Nanobody variants against a Ruania BON domain-containing protein

Target sequence (possibly one domain of the protein): MRTTRKEASVAKAQVAVRLAGHDTSIGLHIDDGGGYAVRVNVASEQIAQAVRTLIGDEVDGVPVRVRVVGQVGMR

Starting nanobody (VHH): EVQLVESGGGLVQPGGSLRLSCAASGRTSSVDAYGWFRQAPGKGRELVASILTINDKTYYPDSVEGRFTISRDNAKRMVYLQMNSLRAEDTAVYYCAAVEWPSDNDYNLYWGQGTQVTVSS

The two are predicted to dock like this:
């Protein structure tokens, strides 16, 4: 089942307000299944785990994918 | 740009009620969500209520669900937080926040100055 861009945009707003004050970047992307998802970019795995605890894997049926950015050359 | 000004904080006894107001000004037609956050001394800022402007869908964490209610009056550009059954642990500075997204991959976050709520005997 594929989430629409409109569904994902609503989910993005919910994620953004819930993560307000965290050092995150939030956008939309097309997931591996062709539907839209919310992508949350964070600076470290520690922050990624905090985001997963606060948000989980989805909001209103829309997938939330957390990615650590700037990890090139790190361990 | 969006400006937010909170009001309505004060001293209240445990079990009491208080209503916070947030006056929004500027380009409020582009706001996609409003939220109320609180910050107790020595702690991080935590979300206590949010509302989406597209459909008025609300969210509350377990710590306040059933006691706090967020609402809007779009004509007056006001956001409210009704707080009932207040407890000492609700003591904090409460902040209004606004979120807008000008594109799929970007968002803006605006904060008010905060209003103090103190729950004490």
């Amino acid at each position: 089942m594929r989430t629409t861009r409109k569904e994902a945009s609503v989910a993005k707003a919910q994620v953004a307000v819930r993560l307000a004050g965290h050092d995150t970047s939030i956008g939309l992307h097309i997931d591996d299944g062709g539907g839209y998802a919310v992508r949350v970019n964070v600076a470290s795995e520690q922050i990624a785990q905090a985001v997963r605890t606060l948000i989980g894997d989805e909001v209103d049926g829309v997938p939330v994918r957390v990615r650590v950015v700037g990890q090139v050359g790190m361990r | 740009e969006v400006q937010l000004v909170e009001s309505g904080g004060g001293l209240v006894q445990p079990g009491g009620s208080l209503r916070l107001s947030c006056a929004a000004s500027g380009r409020t037609s582009s706001v996609d969500a409003y939220g109320w956050f609180r910050q107790a001394p020595g702690k991080g800022r935590e979300l206590v209520a949010s509302i989406l402007t597209i459909n008025d869908k609300t969210y509350y964490p377990d710590s306040v669900e059933g006691r706090f209610t967020i609402s809007r009056d779009n004509a007056k550009r006001m956001v409210y937080l009704q707080m009932n059954s207040l407890r000492a642990e609700d003591t904090a500075v409460y902040y209004c926040a606004a979120v807008e997204w000008p594109s799929d991959n970007d968002y803006n976050l605006y904060w008010g100055q905060g209003t103090q709520v103190t729950v004490s005997s």

The site centered on a target helix bearing V10, K12, A13, Q14, A16, V17 and R18. It extended to loop residues A20, G21, T24, D60 and R75 and a strand at S25 to G27. The nanobody's CDR1, CDR2 and framework lay along the helix, while CDR3 reached around target K12 toward the strand. Nothing here was measured: all structures and binding effects are computed predictions.

Numbering is sequential along each chain, without an antibody scheme. Every swap was in the nanobody, and each variant was compared with the reference, the best design up to that point.

Variant 1. S50K with D106H was computed to be unfavorable. In CDR2, S50 had hydrogen-bonded to target Q14 and rested against target V17, while the backbone of D106 in CDR3 bonded to target K12. The variant could not be placed reliably. A long, positive lysine may fit poorly in the serine's niche near target R18, though either swap could have been responsible.

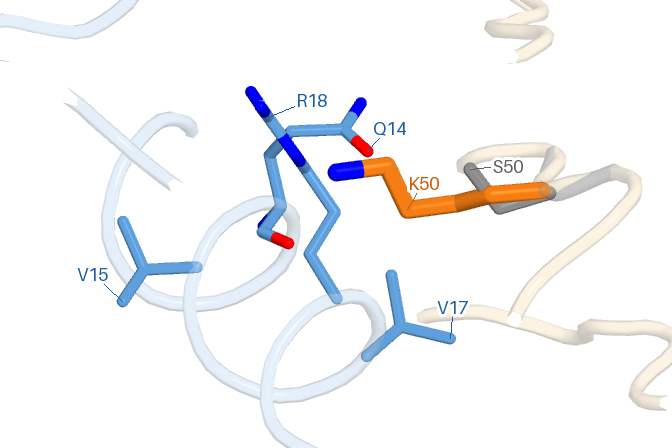
S50K near target Q14, V17 and R18, overlaid on the reference pose, with the old side chain gray, the new one orange and target residues blue. Here and below, any dashes link polar atoms that lie close in one sampled model; a bond that most other predictions lack is treated as absent in the text.

Variant 2. G35R and Y107M gave what was expected to be a weaker binder. G35 in CDR1 had only grazed target V17, and Y107 in CDR3 had leaned on target I26. No dependable binding geometry emerged. Arginine may have needed room that glycine's position lacked, and methionine replaced a rigid ring with a flexible chain.

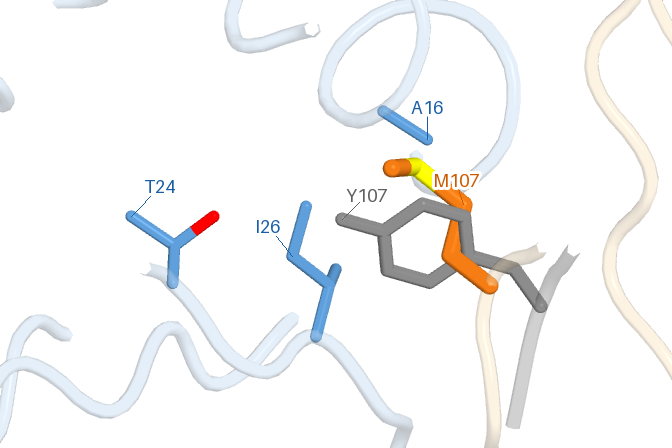
Y107M near target A16, T24 and I26, overlaid on the reference pose.

Variant 3. Y59R plus Y107F was computed to be unfavorable, and left the docking uncertain. Y59 in CDR2 had lain against target R18, so arginine there would put like charges together. Phenylalanine kept the ring that had met target I26 and removed only its hydroxyl, but its own effect could not be separated.

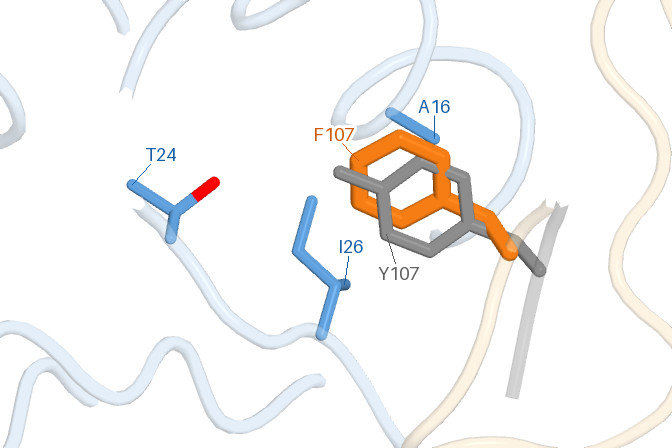
Y107F near target A16, T24 and I26, overlaid on the reference pose.

Variant 4. Pairing G35R with N105Y produced a design expected to bind more weakly. N105 in CDR3 had brushed target K12 and I26 to L28. Both swaps added considerable bulk at points of light contact, which may have crowded the target, but there was no trustworthy model of the complex to confirm this.

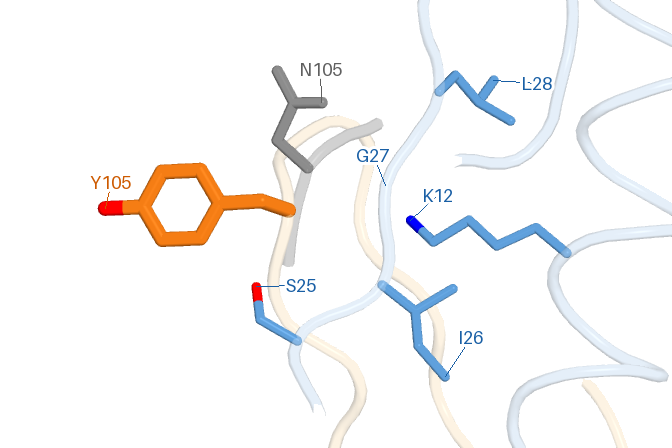
N105Y near target K12 and S25 to L28, overlaid on the reference pose.

Variant 5. G35S with D104E was computed to be unfavorable. D104 in CDR3 had formed a salt bridge with target R5 and used its backbone to bond to target K12 and L28. Glutamate kept the charge with a longer reach, and serine added little volume beside target V17. Why such modest changes left the binding mode unresolved was unclear.

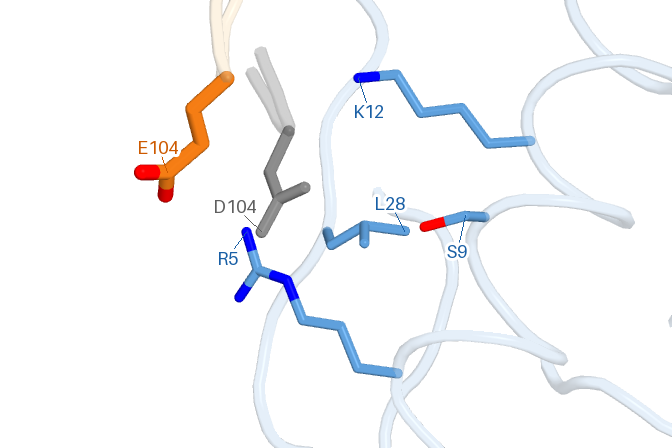
D104E with target R5, S9, K12 and L28.

Variant 6. With S50Y and Y107L, the nanobody was expected to be a weaker binder, and its position on the target became doubtful. Tyrosine was probably too large to reproduce the short bond from S50 to target Q14. Leucine remained hydrophobic but offered target I26 a different shape, so it may also have contributed.

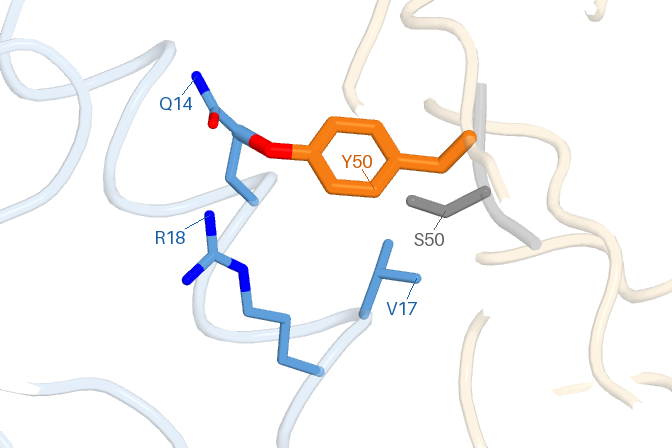
S50Y with target Q14, V17 and R18.

Variant 7. The swaps G35F and L52F were computed to be unfavorable. L52 in CDR2 had sat against target A13, a helical turn from the V17 near nanobody G35. No convincing complex was obtained. Aromatic rings at both places might have held the nanobody off a helix face that it had approached closely.

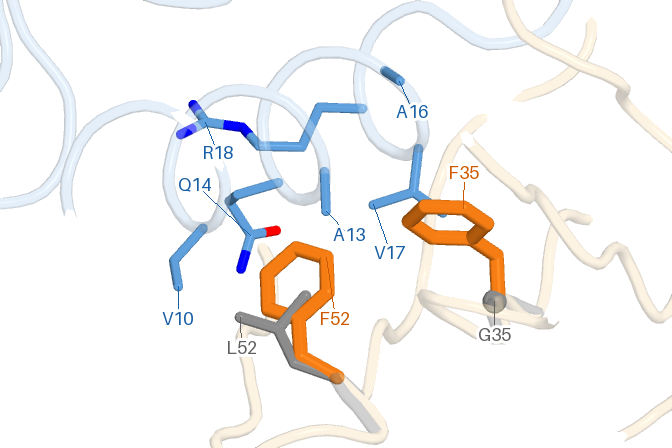
L52F and G35F near target A13, Q14 and V17, overlaid on the reference pose.

Variant 8. S103T with D106N, both in CDR3, was computed to be about neutral. Both positions lost their backbone bonds to target K12, with T103 barely reaching it and N106 settling against target R75. Framework W111 also lost contact with target A20. The lost bonds were apparently dispensable or offset by the new contact.

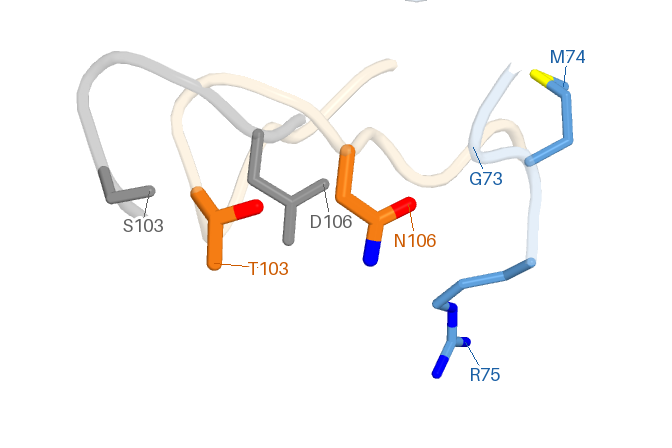
D106N and S103T with target G73, M74 and R75.

Variant 9. L52A and Y59P together were expected to make a weaker binder. Alanine removed most of the side chain that had covered target A13. Proline removed the ring beside target R18 and could have distorted the nanobody's strand. Lost packing was a plausible cause, although the model was too uncertain to show it.

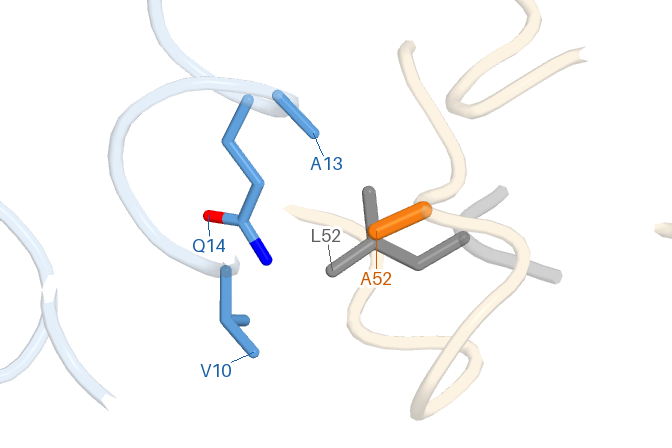
L52A with target V10, A13 and Q14.

Variant 10. Y59I combined with D106G was computed to be unfavorable, with no well-defined placement on the target. Isoleucine lacked the flat face that tyrosine had presented to target R18. Glycine could in principle keep the backbone bond to target K12, but may have loosened CDR3.

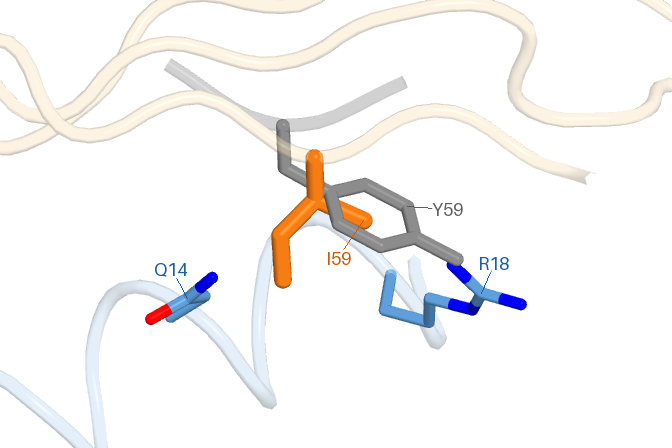
Y59I with target Q14 and R18.

Variant 11. For Y59L with D106E, the expectation was weaker binding. Again the complex could not be modelled with confidence, although glutamate preserved the charge near target K12. Every replacement of Y59 had now accompanied a decline, suggesting that target R18 suited an aromatic partner, but none had been tested alone.

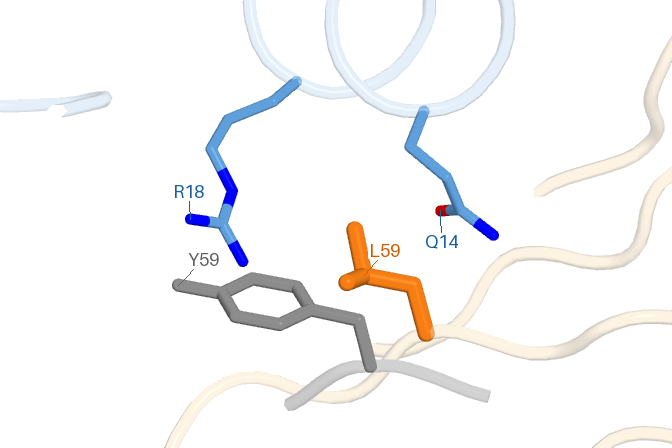
Y59L with target Q14 and R18.

Variant 12. D104S with N105D was expected to bind about as well as the reference. S104 kept the backbone bond to target K12 but gave up the salt bridge to target R5 and the contacts with target L28. D105 only skimmed the strand, much as asparagine had. The salt bridge therefore seemed inessential.

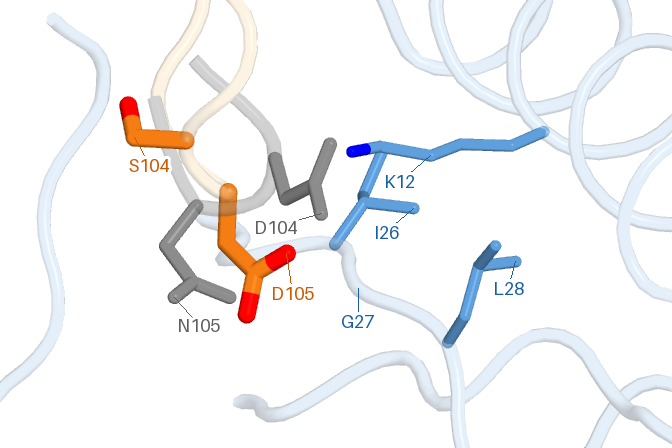
D104S and N105D near target K12, I26, G27 and L28, with the old binder overlaid on the new pose.

Variant 13. W101F and L109T, both in CDR3, were computed to be strongly favorable and became part of the reference. W101 had covered target S9, K12 and A13, whereas F101 left S9 and reached A16. T109 touched target A20 more lightly than leucine had. The smaller ring may have seated better against the helix, but the gain belonged to the pair.

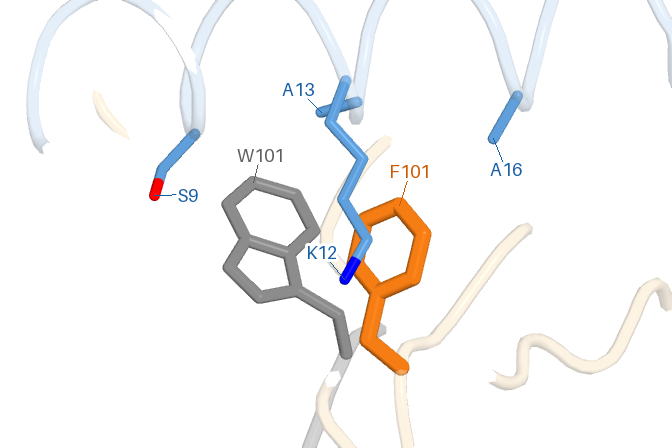
W101F with target S9, K12, A13 and A16.

Variant 14. Adding N105D and Y107P gave a design expected to be a much stronger binder, and both were carried forward. In the preceding reference, Y107 had contacted target A16 and I26 and hydrogen-bonded to target T24, of which P107 kept only I26. Position 105 went from a glancing touch to packing on target I26 and bonding with it backbone to backbone. F101 shifted from target A13 to I26, Y59 gained a hydrogen bond to target R18, and D104 lost its salt bridge. Since N105D had not formed the backbone bond in variant 12, proline may have helped shape the loop for it.

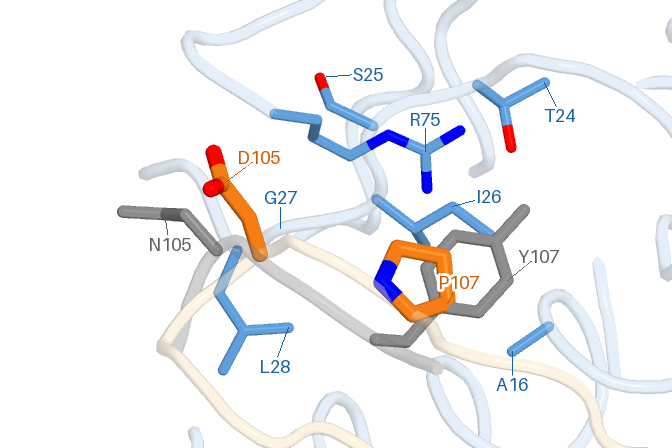
Y107P and N105D with target A16, T24 to L28 and R75.

Variant 15. F101L with D105Y was computed to be unfavorable. L101 touched target K12 and A13 but no longer A16 or I26, and Y105 lost the backbone bond to target I26. P107 picked up target A16, while framework F37 lost target V17. The loop's weaker hold on the strand probably explained the decline.

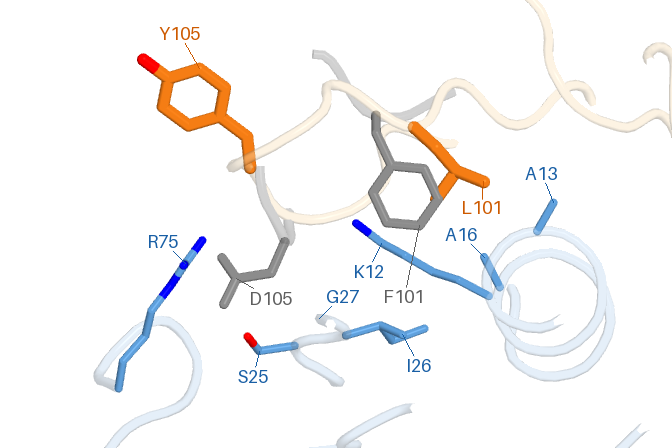
D105Y and F101L with target K12, A13, A16, S25 to G27 and R75.

Variant 16. D105N and D106S were computed to make little difference, and the reference stayed. N105 kept both the backbone bond and the packing with target I26. D106 had been resting against target R75, whereas S106 found no lasting partner. Neither negative charge appeared necessary, so shape probably mattered more at 105.

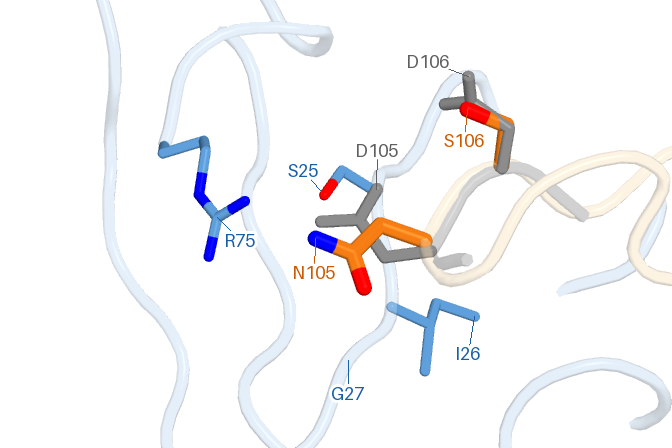
D105N and D106S with target S25, I26, G27 and R75.

Variant 17. F101Y plus D104T was expected to be a much weaker binder. Y101 gained a hydrogen bond to the backbone of target K12 and stayed on K12 and A16, but lost target I26. T104 lost its own backbone bond to K12, and T109 came away from target A20. The added hydroxyl may have displaced the ring, or branched threonine may have bent the loop in a way serine had not.

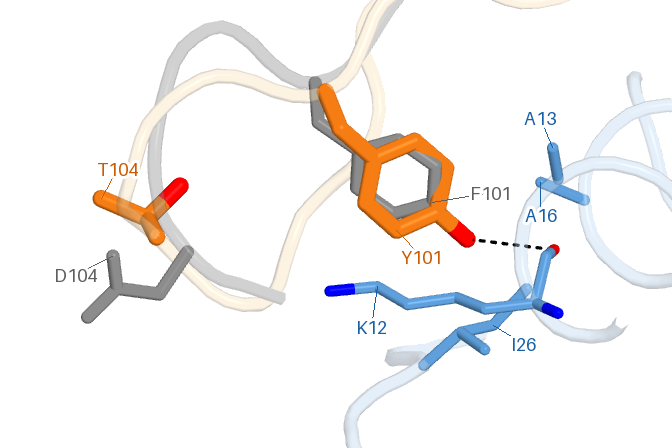
F101Y and D104T with target K12, A13, A16 and I26.

Variant 18. G35Y with D105E was computed to be strongly unfavorable, and no reliable complex was predicted. Tyrosine put a large ring where glycine had just reached target V17. Glutamate lengthened the residue that had bonded to the backbone of target I26. Either could have disturbed a close fit.

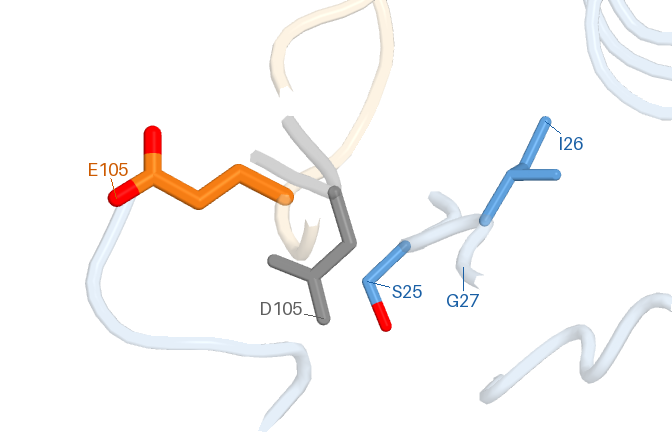
D105E near target S25, I26 and G27, overlaid on the reference pose.

The best design was variant 14, carrying W101F, N105D, Y107P and L109T. It had a confidently modelled interface and was expected to be a much stronger binder than the starting nanobody.

Final sequence: EVQLVESGGGLVQPGGSLRLSCAASGRTSSVDAYGWFRQAPGKGRELVASILTINDKTYYPDSVEGRFTISRDNAKRMVYLQMNSLRAEDTAVYYCAAVEFPSDDDPNTYWGQGTQVTVSS

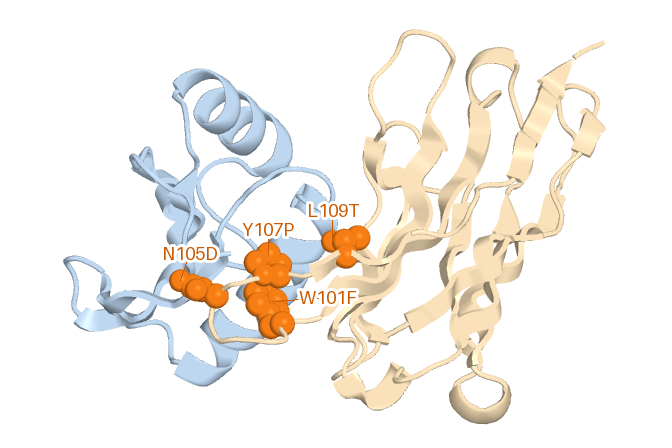
The final complex, with the target pale blue, the binder pale orange and the side chains that differ from the start as orange spheres.

Along the target helix, the predictions favored close, largely nonpolar coverage. Nanobody A33, F37, S50 and V99 surrounded target V17, while F37, T109 and W111 met target A20. L52 covered target A13, and L47 flanked target R18. The polar contacts came from a small hydroxyl at 50 for target Q14, tyrosine at 59 for target R18 and lysine at 57 for target D60.

In CDR3, the predictions favored phenylalanine at 101, spanning target K12, A16 and I26, and proline at 107 against target I26. Aspartate or asparagine at 105 suited the backbone pairing with that strand. Position 104 kept its backbone bond to target K12 as aspartate or serine, and charge at 104 to 106 seemed dispensable.

The predictions argued against any side chain at 35, bulk at 50, resizing L52, replacing Y59, leucine or tyrosine at 101, glutamate or threonine at 104, and residues larger than asparagine at 105. Because all swaps came in pairs, these preferences remained inferences, best supported where a pattern recurred with different partners.